# Substitutions in a nanobody against a universal stress protein

The target is a universal stress protein from Anaerolineae.

Target sequence: MIKKILVSLDGSQLAEKALPYAQLLAQKFEAELVLVRVLHLSSDFAGGIPGIGIVREQVIRERVEAKSYLDRVLLQLRSMRLSAHAIIMDVHPTAEAIVDLAAEEAVDLIVISTHGRSGLSRWIYGSVASKVLQYAPCPVFLVRASESAKRFAV

Starting nanobody (the binder), numbered sequentially along the chain: QVQLQESGGGLVQPGGSLRLSCAASGLSIRYSLMSWYRQAPGKERELVATTLGGGIITQYADSVKGRFTISRDNAKNTVSLQMNSLKPEDTAVYYCNLLRTYGTDESDYWGQGTQVTVSS

Structure prediction before any mutation:
């Protein structure tokens, strides 16, 4: 039985393409949605070693933005009578954080989108999607950004 | 409910050591930014140490580098601050801080604080 569905959201339009499918599945299974936003800070640290207060301020700004986004999505889901909650994480690497959270929350299904267009890129599975597919503790529903999204609109 | 409880403060001589502990309940620290702050009498609260990225990244104020070590135990839901070579200027109330995983308010979570006094 599918009772808990995790969807990874990074605030981008690509990640949001997975949300309608997660919503449909949650409706069909009467399942709870777990919205996950993983903050990604590694590229900023690669450029130097900032002072202690600067790193914390950057994380706080990123979390405020993520919370605002997730609050809007939660409002929409709850207006559709879906059970949902959200988690913001600052753990790296992102894929490992998603996999670990799915196990910890006893998630039955992970719904994620690809980063790229169908078949045109050898990189249609970003590093996050590829690692989640390899290590997930449960089934993964992969949403392509182009073709597959239209076929689930019932 | 999220609660943070500090312990391990006390009176210590200059050059001595203390280990502070912060136990969290109601929320897992595994995926959260955890910090130690301190506030000395007549001064503003200052950030002392922080741990993020699941523990991979640690940062320290210049005044405590090489003397203090922040660590976390995600299984026990605790974060610690090992304080060595203590100086009188380290005298302060030390606060544990958790940046919330998610919530509806804009504040993070704070402990009640634990007093550290470095005096001969």
């Amino acid at each position: 039985m599918i009772k808990k569905i995790l969807v990874s959201l990074d605030g981008s339009q690509l990640a949001e393409k997975a949300l309608p499918y997660a919503q449909l599945l949650a409706q069909k299974f009467e399942a709870e949605l777990v919205l996950v936003r993983v903050l990604h800070l590694s590229s900023d640290f690669a450029g130097g070693i900032p002072g202690i207060g600067i790193v914390r301020e950057q994380v706080i700004r990123e979390r405020v933005e993520a919370k605002s986004y997730l609050d809007r999505v939660l409002l929409q889901l709850r207006s559709m009578r879906l059970s949902a909650h959200a988690i913001i994480m600052d753990v790296h690497p992102t894929a490992e954080a998603i996999v670990d959270l799915a196990a910890e929350e006893a998630v039955d299904l992970i719904v994620i989108s690809t980063h790229g267009r169908s078949g045109l890129s050898r990189w249609i599975y970003g590093s996050v999607a590829s690692k989640v597919l390899q290590y997930a503790p449960c089934p993964v529903f992969l949403v392509r950004a182009s073709e597959s999204a239209k076929r689930f609109a019932v | 409910q999220v609660q943070l409880q500090e312990s391990g403060g006390g009176l210590v001589q200059p050059g001595g050591s203390l280990r502070l502990s912060c136990a969290a309940s109601g929320l897992s620290i595994r995926y959260s930014l955890m910090s130690w702050y301190r506030q000395a009498p007549g001064k503003e609260r200052e950030l002392v140490a922080t741990t993020l990225g699941g523990g991979i990244i640690t940062q320290y104020a210049d005044s405590v580098k090489g003397r203090f070590t922040i660590s976390r135990d995600n299984a026990k839901n605790t974060v610690s601050l090992q304080m060595n070579s203590l100086k009188p200027e380290d005298t302060a109330v030390y606060y544990c801080n958790l940046l919330r995983t998610y919530g509806t308010d804009e504040s993070d979570y704070w402990g009640q604080g634990t007093q550290v006094t470095v005096s001969s």

All structures and all judgments of binding here come from computed predictions, not measurements.

## Isoleucine in place of Tyr31 and Thr104, glutamate in place of Asp105

Binder Tyr31, in CDR1, rests on target Met89 and Leu101 and hydrogen-bonds to target Glu104 and the Asp90 backbone. In CDR3, Thr104 grazes target Lys67, and Asp105 has no stable partner. The modelled interaction gets weaker, and the variant cannot be placed reliably. Losing the tyrosine's ring and hydroxyl is a plausible cause.

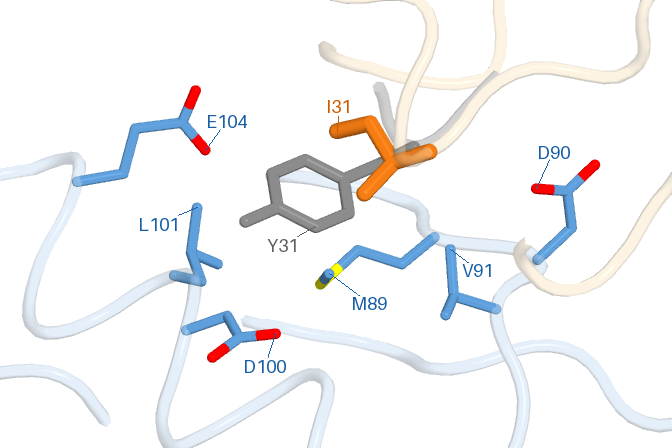
Isoleucine in place of Tyr31 near target Met89, Leu101 and Glu104, with the old side chain gray, the new orange and target residues blue. Only one of the repeated predictions is pictured each time, with dashes for its possible hydrogen bonds; a bond that most other predictions lack is treated as absent in the text.

## Valine in place of Ser35, lysine in place of Thr50, arginine in place of Gly54

Binder Ser35 (CDR1) brushes target Arg56. In CDR2, Thr50 lies against target Ile52, and Gly54 skims Asp90 and Val91. The combination is predicted to be strongly deleterious and yields no dependable pose. Two long cationic side chains may be hard to accommodate near target Arg56.

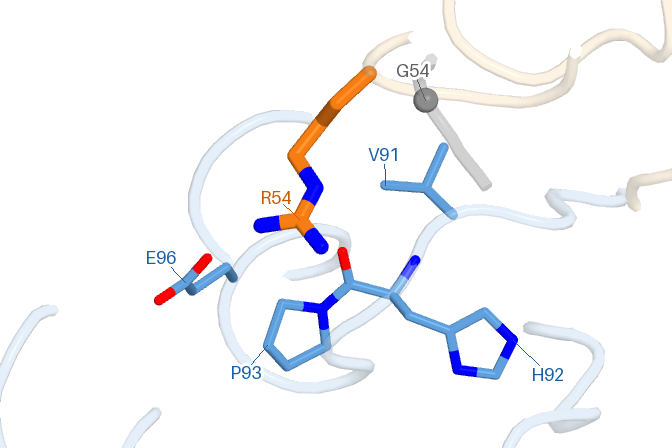
Arginine in place of Gly54, overlaid on the earlier pose near target Val91, His92 and Glu96.

## Glutamine in place of Leu33, leucine in place of Tyr102

Binder Leu33 (CDR1) contacts Arg56 and Val59 on a target helix. Tyr102 (CDR3) lies against target Lys67, Leu74 and the Ala86–Ile88 strand, and hydrogen-bonds to Asp71. Modelled binding weakens, and the pose becomes uncertain. The likelier culprit is the leucine, which cannot reproduce the tyrosine's reach or hydrogen bond.

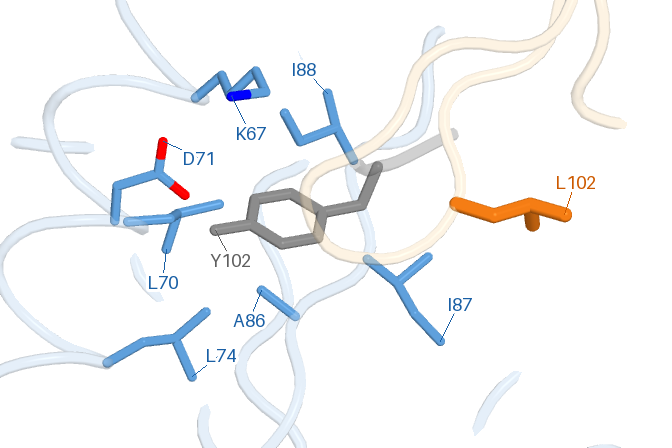
Leucine in place of Tyr102 among target Lys67, Asp71 and Ile88.

## Glutamine in place of Leu99, tryptophan in place of Tyr102

Binder Leu99 (CDR3) leans on target Ile60 and Arg63, while Tyr102 bridges helix and strand. This pair is predicted to be deleterious, with no trustworthy placement. Glutamine gives up a nonpolar contact and tryptophan may fit poorly; either could be responsible.

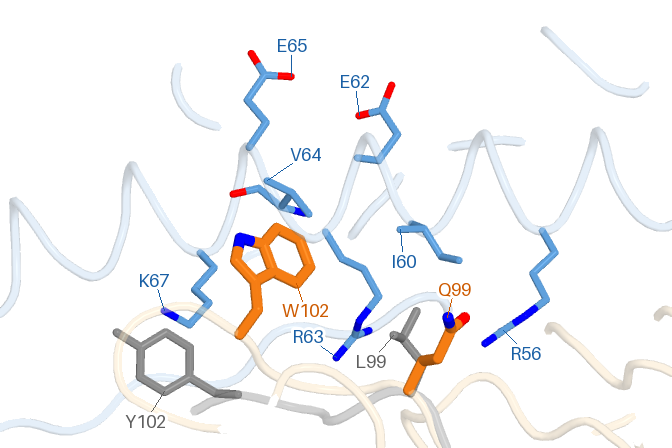
Glutamine in place of Leu99 and tryptophan in place of Tyr102, superimposed on the earlier pose near target Ile60, Arg63 and Lys67.

## Asparagine in place of Gly54, aspartate in place of Gln59, glutamate in place of Asp105

Binder Gly54 lies at the edge of the interface, Gln59 (CDR2) touches target Ile52 and Val55, and Asp105 is free. The substitutions are predicted to be neutral, so the starting design remains the running best. Asn54 grazes target Val91 and His92, and Glu105 finds no partner. Asp59 keeps only Ile52, which binder Ala61 now also reaches, perhaps compensating.

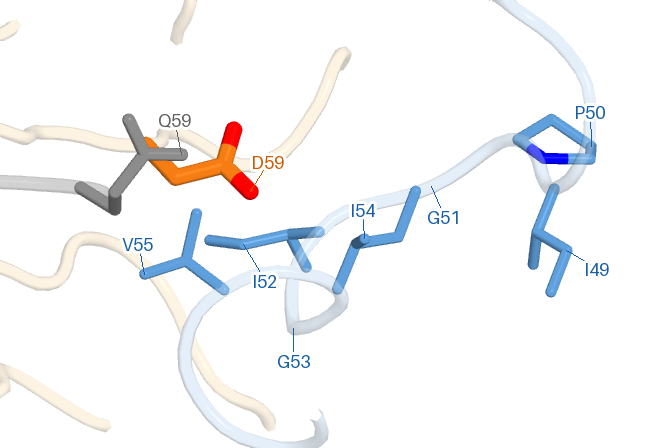
Aspartate in place of Gln59 beside target Ile52 and Val55.

## Lysine in place of Arg30, glutamate in place of Thr50 and Gly103

Binder Arg30 (CDR1) forms a salt bridge with target Asp100, Thr50 contacts target Ile52, and Gly103 (CDR3) has no steady contact. The modelled interaction gets stronger, and this variant becomes the running best.

Lys30 pairs with target Glu104 instead, while binder Glu103 stays unengaged. Glu50 keeps the Ile52 contact and adds a hydrogen bond to the backbone of target Gly53. A longer side chain ending in an acceptor seems suited to this glycine-rich loop, though the lysine may share the credit.

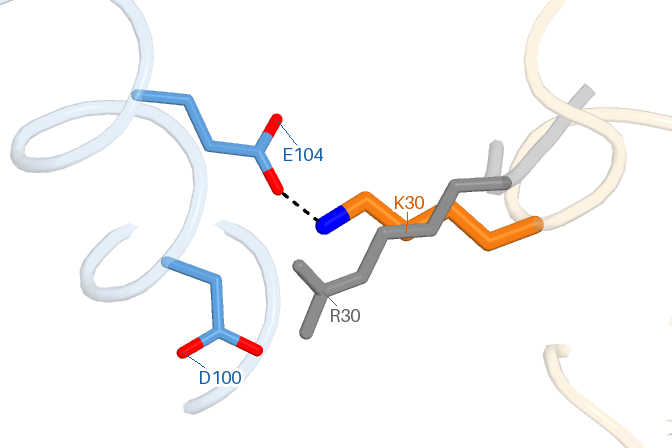
Lysine in place of Arg30 with target Asp100 and Glu104.

## Glutamate in place of Leu33, valine in place of Gly54, aspartate in place of Arg100

Binder Leu33 rests on target Arg56, Gly54 grazes Val91, and Arg100 (CDR3) hydrogen-bonds through its backbone to target Arg63. Predicted binding declines. The backbone bond survives and Val54 makes only glancing contacts, but Glu33 sits against target Asp90, suggesting repulsion between the carboxylates.

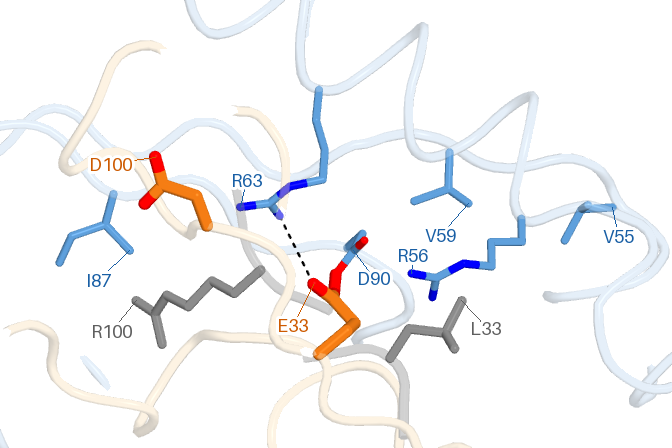
Glutamate in place of Leu33 and aspartate in place of Arg100 near target Arg56, Arg63 and Asp90.

## Glutamate in place of Asp105, leucine in place of Glu106

In the binder's CDR3, Asp105 now brushes target Lys67, and Glu106 touches nothing consistently. The modelled interaction is essentially unchanged, and neither substitution is retained. Glu105 makes a backbone hydrogen bond to target Arg63, and Leu106 settles against the same residue, but these added contacts bring no evident benefit.

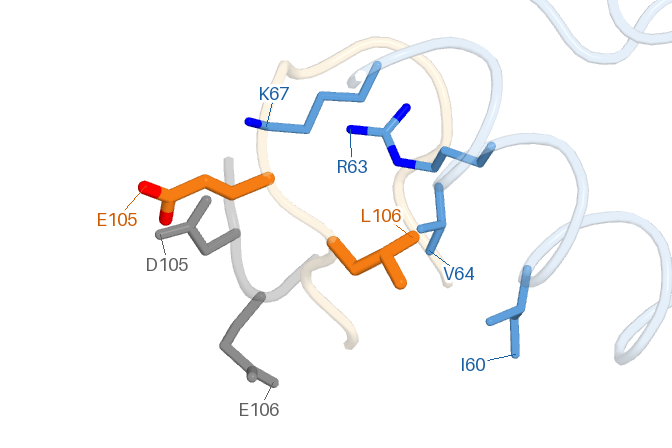
Glutamate in place of Asp105 and leucine in place of Glu106 near target Arg63 and Lys67.

## Arginine in place of Ser32, glutamine in place of Leu99, phenylalanine in place of Tyr102

Binder Ser32 (CDR1) skims target Asp90, and Leu99 contacts Arg56, Ile60 and Arg63. Tyr102 lies against target Lys67, Leu70, Ala86 and Ile88 and bonds to Asp71. The modelled interaction gets much weaker, and no reliable pose emerges. Phenylalanine lacks the hydroxyl for Asp71, but the polar Gln99 or bulky Arg32 could matter as much.

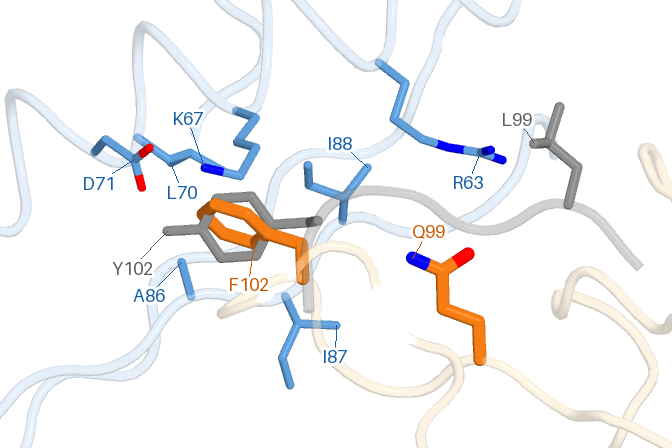
Glutamine in place of Leu99 and phenylalanine in place of Tyr102 near target Arg63, Lys67 and Asp71.

## Threonine in place of Glu50, tyrosine in place of Ser107

Binder Glu50 holds target Ile52 and the Gly53 backbone, and Ser107 (CDR3) lightly touches Arg63. The pair is predicted to be deleterious. Thr50 keeps Ile52 but loses the hydrogen bond, which supports a role for the glutamate. However, Tyr107 also moves onto target Arg63 as binder Leu99 leaves it, so the cause is not isolated.

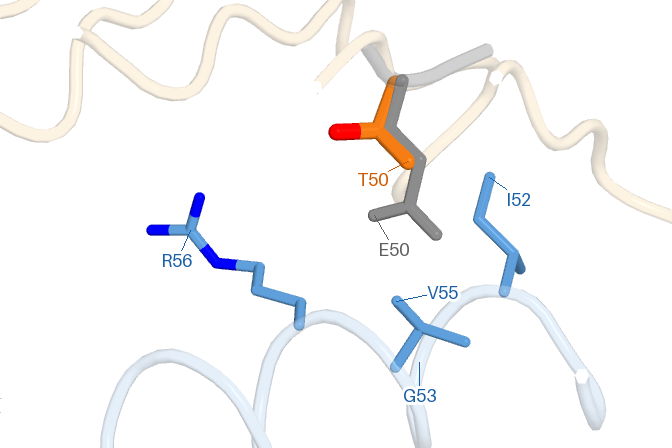
Threonine in place of Glu50 beside target Ile52 and Gly53.

## Proline in place of Lys30, isoleucine in place of Ser32, lysine in place of Tyr102

Binder Lys30 pairs with target Glu104, Ser32 skims Asp90, and Tyr102 spans helix and strand. Binding weakens in the model. Pro30 cannot form the salt bridge, Ile32 only grazes target Arg63 and Asp90, and Lys102 finds no stable partner. Losing two anchors together probably explains the decline.

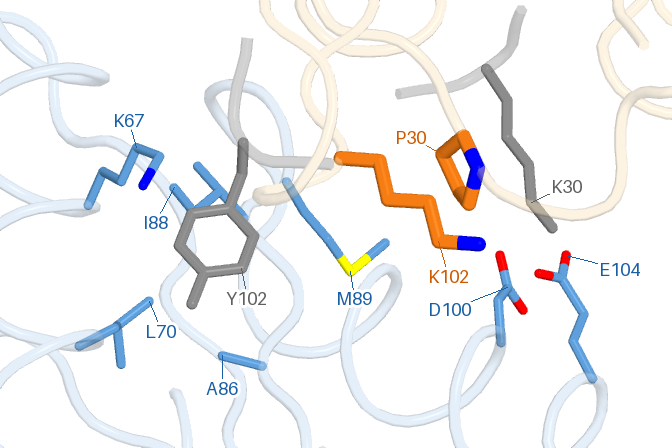
Proline in place of Lys30 and lysine in place of Tyr102 with target Lys67, Ile88 and Glu104.

## Arginine in place of Leu99, histidine in place of Arg100, serine in place of Asp108

These CDR3 residues face the target helix: Leu99 contacts Arg56, Ile60 and Arg63, Arg100 makes its backbone bond to Arg63, and Asp108 forms a salt bridge with Arg56. The prediction is a weaker interaction. Ser108 loses the bridge, His100 loses the backbone bond, and Arg99, though still on Ile60, brings positive charge close to target Arg56. Trading attraction for repulsion there is a likely cause.

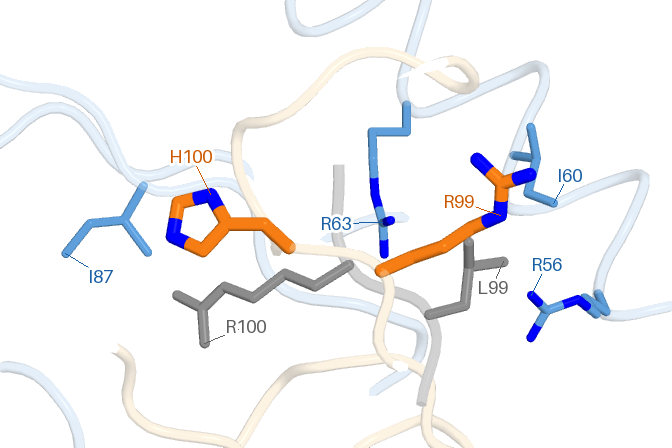
Arginine in place of Leu99 and histidine in place of Arg100 near target Arg56, Ile60 and Arg63.

## Alanine in place of Leu52, isoleucine in place of Thr101

Binder Leu52 (CDR2) rests on target Val55, and Thr101 (CDR3) on Arg63. The substitutions are predicted to be beneficial, and both enter the running best.

Neither new side chain does much directly: Ala52 skims target Val55, Asp90 and Val91, and Ile101 skims Ile88. Nearby, binder Gly53 gains backbone hydrogen bonds with target Asp90 and Val91, and binder Ile57 reaches Leu41. The smaller alanine may let CDR2 approach more closely.

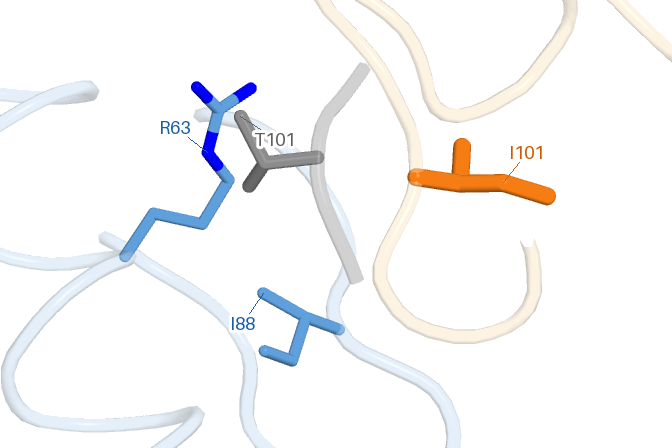
Isoleucine in place of Thr101 with target Arg63 and Ile88.

## Glutamine in place of Leu33, leucine in place of Glu106, tyrosine in place of Ser107

Binder Leu33 contacts target Arg56 and makes a backbone hydrogen bond to Asp90. Glu106 is unengaged, and Ser107 brushes target Arg63. The modelled interaction gets stronger, making this the running best.

Leu106 lies against target Ile60 and Arg63, Gln33 lightly touches Val55, Arg56, Val59 and Asp90, and Tyr107 has no steady contact. Binder Ile101 settles on target Ile88, while binder Gly53 loses its backbone bonds. Added nonpolar contact may help, but each substitution appeared earlier in a neutral or deleterious variant, so the benefit seems to depend on context.

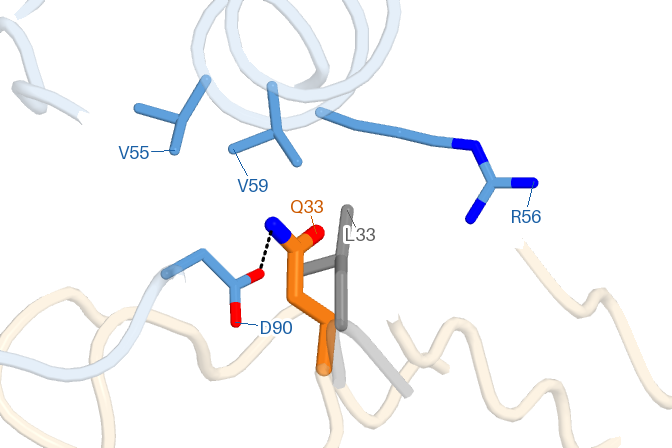
Glutamine in place of Leu33 among target Val55, Arg56, Val59 and Asp90.

## Leucine in place of Gln33 and Ala52, threonine in place of Glu50

These substitutions restore starting residues. Binder Gln33 and Ala52 both graze target Val55, and Glu50 holds Ile52 and the Gly53 backbone. The reversal is predicted to be deleterious and is not kept. Leu33 contacts target Val55 and Arg56, and Leu52 meets Asp90, but Thr50 loses the hydrogen bond and nearly lets go of Ile52. That loss may again contribute, as may a leucine pressed against a carboxylate.

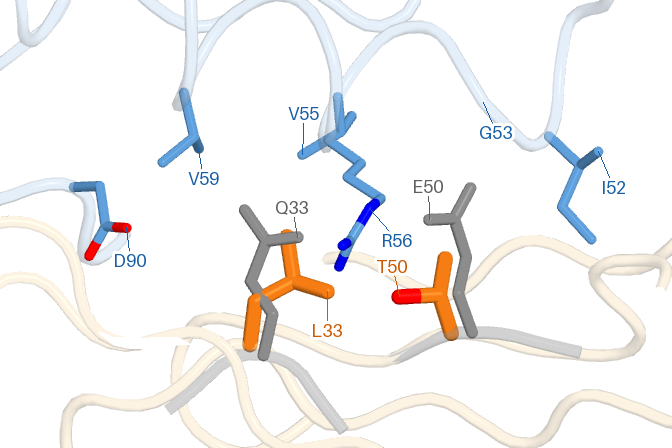
Leucine in place of Gln33 and threonine in place of Glu50 near target Ile52, Gly53 and Arg56.

## The final design and what the target favors

The best design overall carries Lys30, Gln33, Glu50, Ala52, Ile101, Glu103, Leu106 and Tyr107. Its predicted binding is much stronger than the starting nanobody's, although the modelled interface is only moderately certain.

Final sequence: QVQLQESGGGLVQPGGSLRLSCAASGLSIKYSQMSWYRQAPGKERELVAETAGGGIITQYADSVKGRFTISRDNAKNTVSLQMNSLKPEDTAVYYCNLLRIYETDLYDYWGQGTQVTVSS

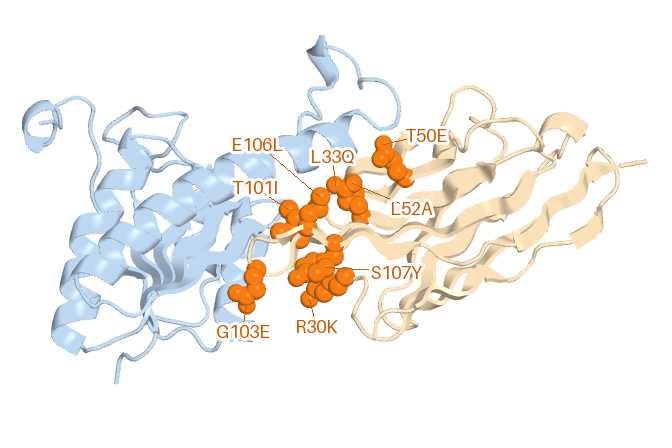
The final complex, with the target pale blue, the binder pale orange and side chains that differ from the start as orange spheres.

The predictions favor complementary charges around nonpolar contacts. On the target helix, Arg56 takes binder Asp108 and Asn97, Lys67 takes Asp105, and hydrophobic side chains at binder positions 99, 101 and 106 cover Arg56, Ile60, Arg63 and the neighboring Ile88. Target Glu104 suits a cation at position 30 and tyrosine at 31. The target's Ile52–Gly53 loop favors glutamate at 50, with a small residue at binder position 52 apparently helpful.

Every variant replacing binder Tyr102 is predicted to be deleterious, though none changes it alone. In the final model, Thr104 instead contacts target Lys67, Ala86 and Ile88, and the Glu103 backbone pairs with Ile88, so engaging this patch may matter more than which residue does it.

The predictions disfavor positive charge near target Arg56, an acid at binder position 33 beside target Asp90, and polar residues at binder position 99. Because substitutions were always combined, these preferences remain inferences.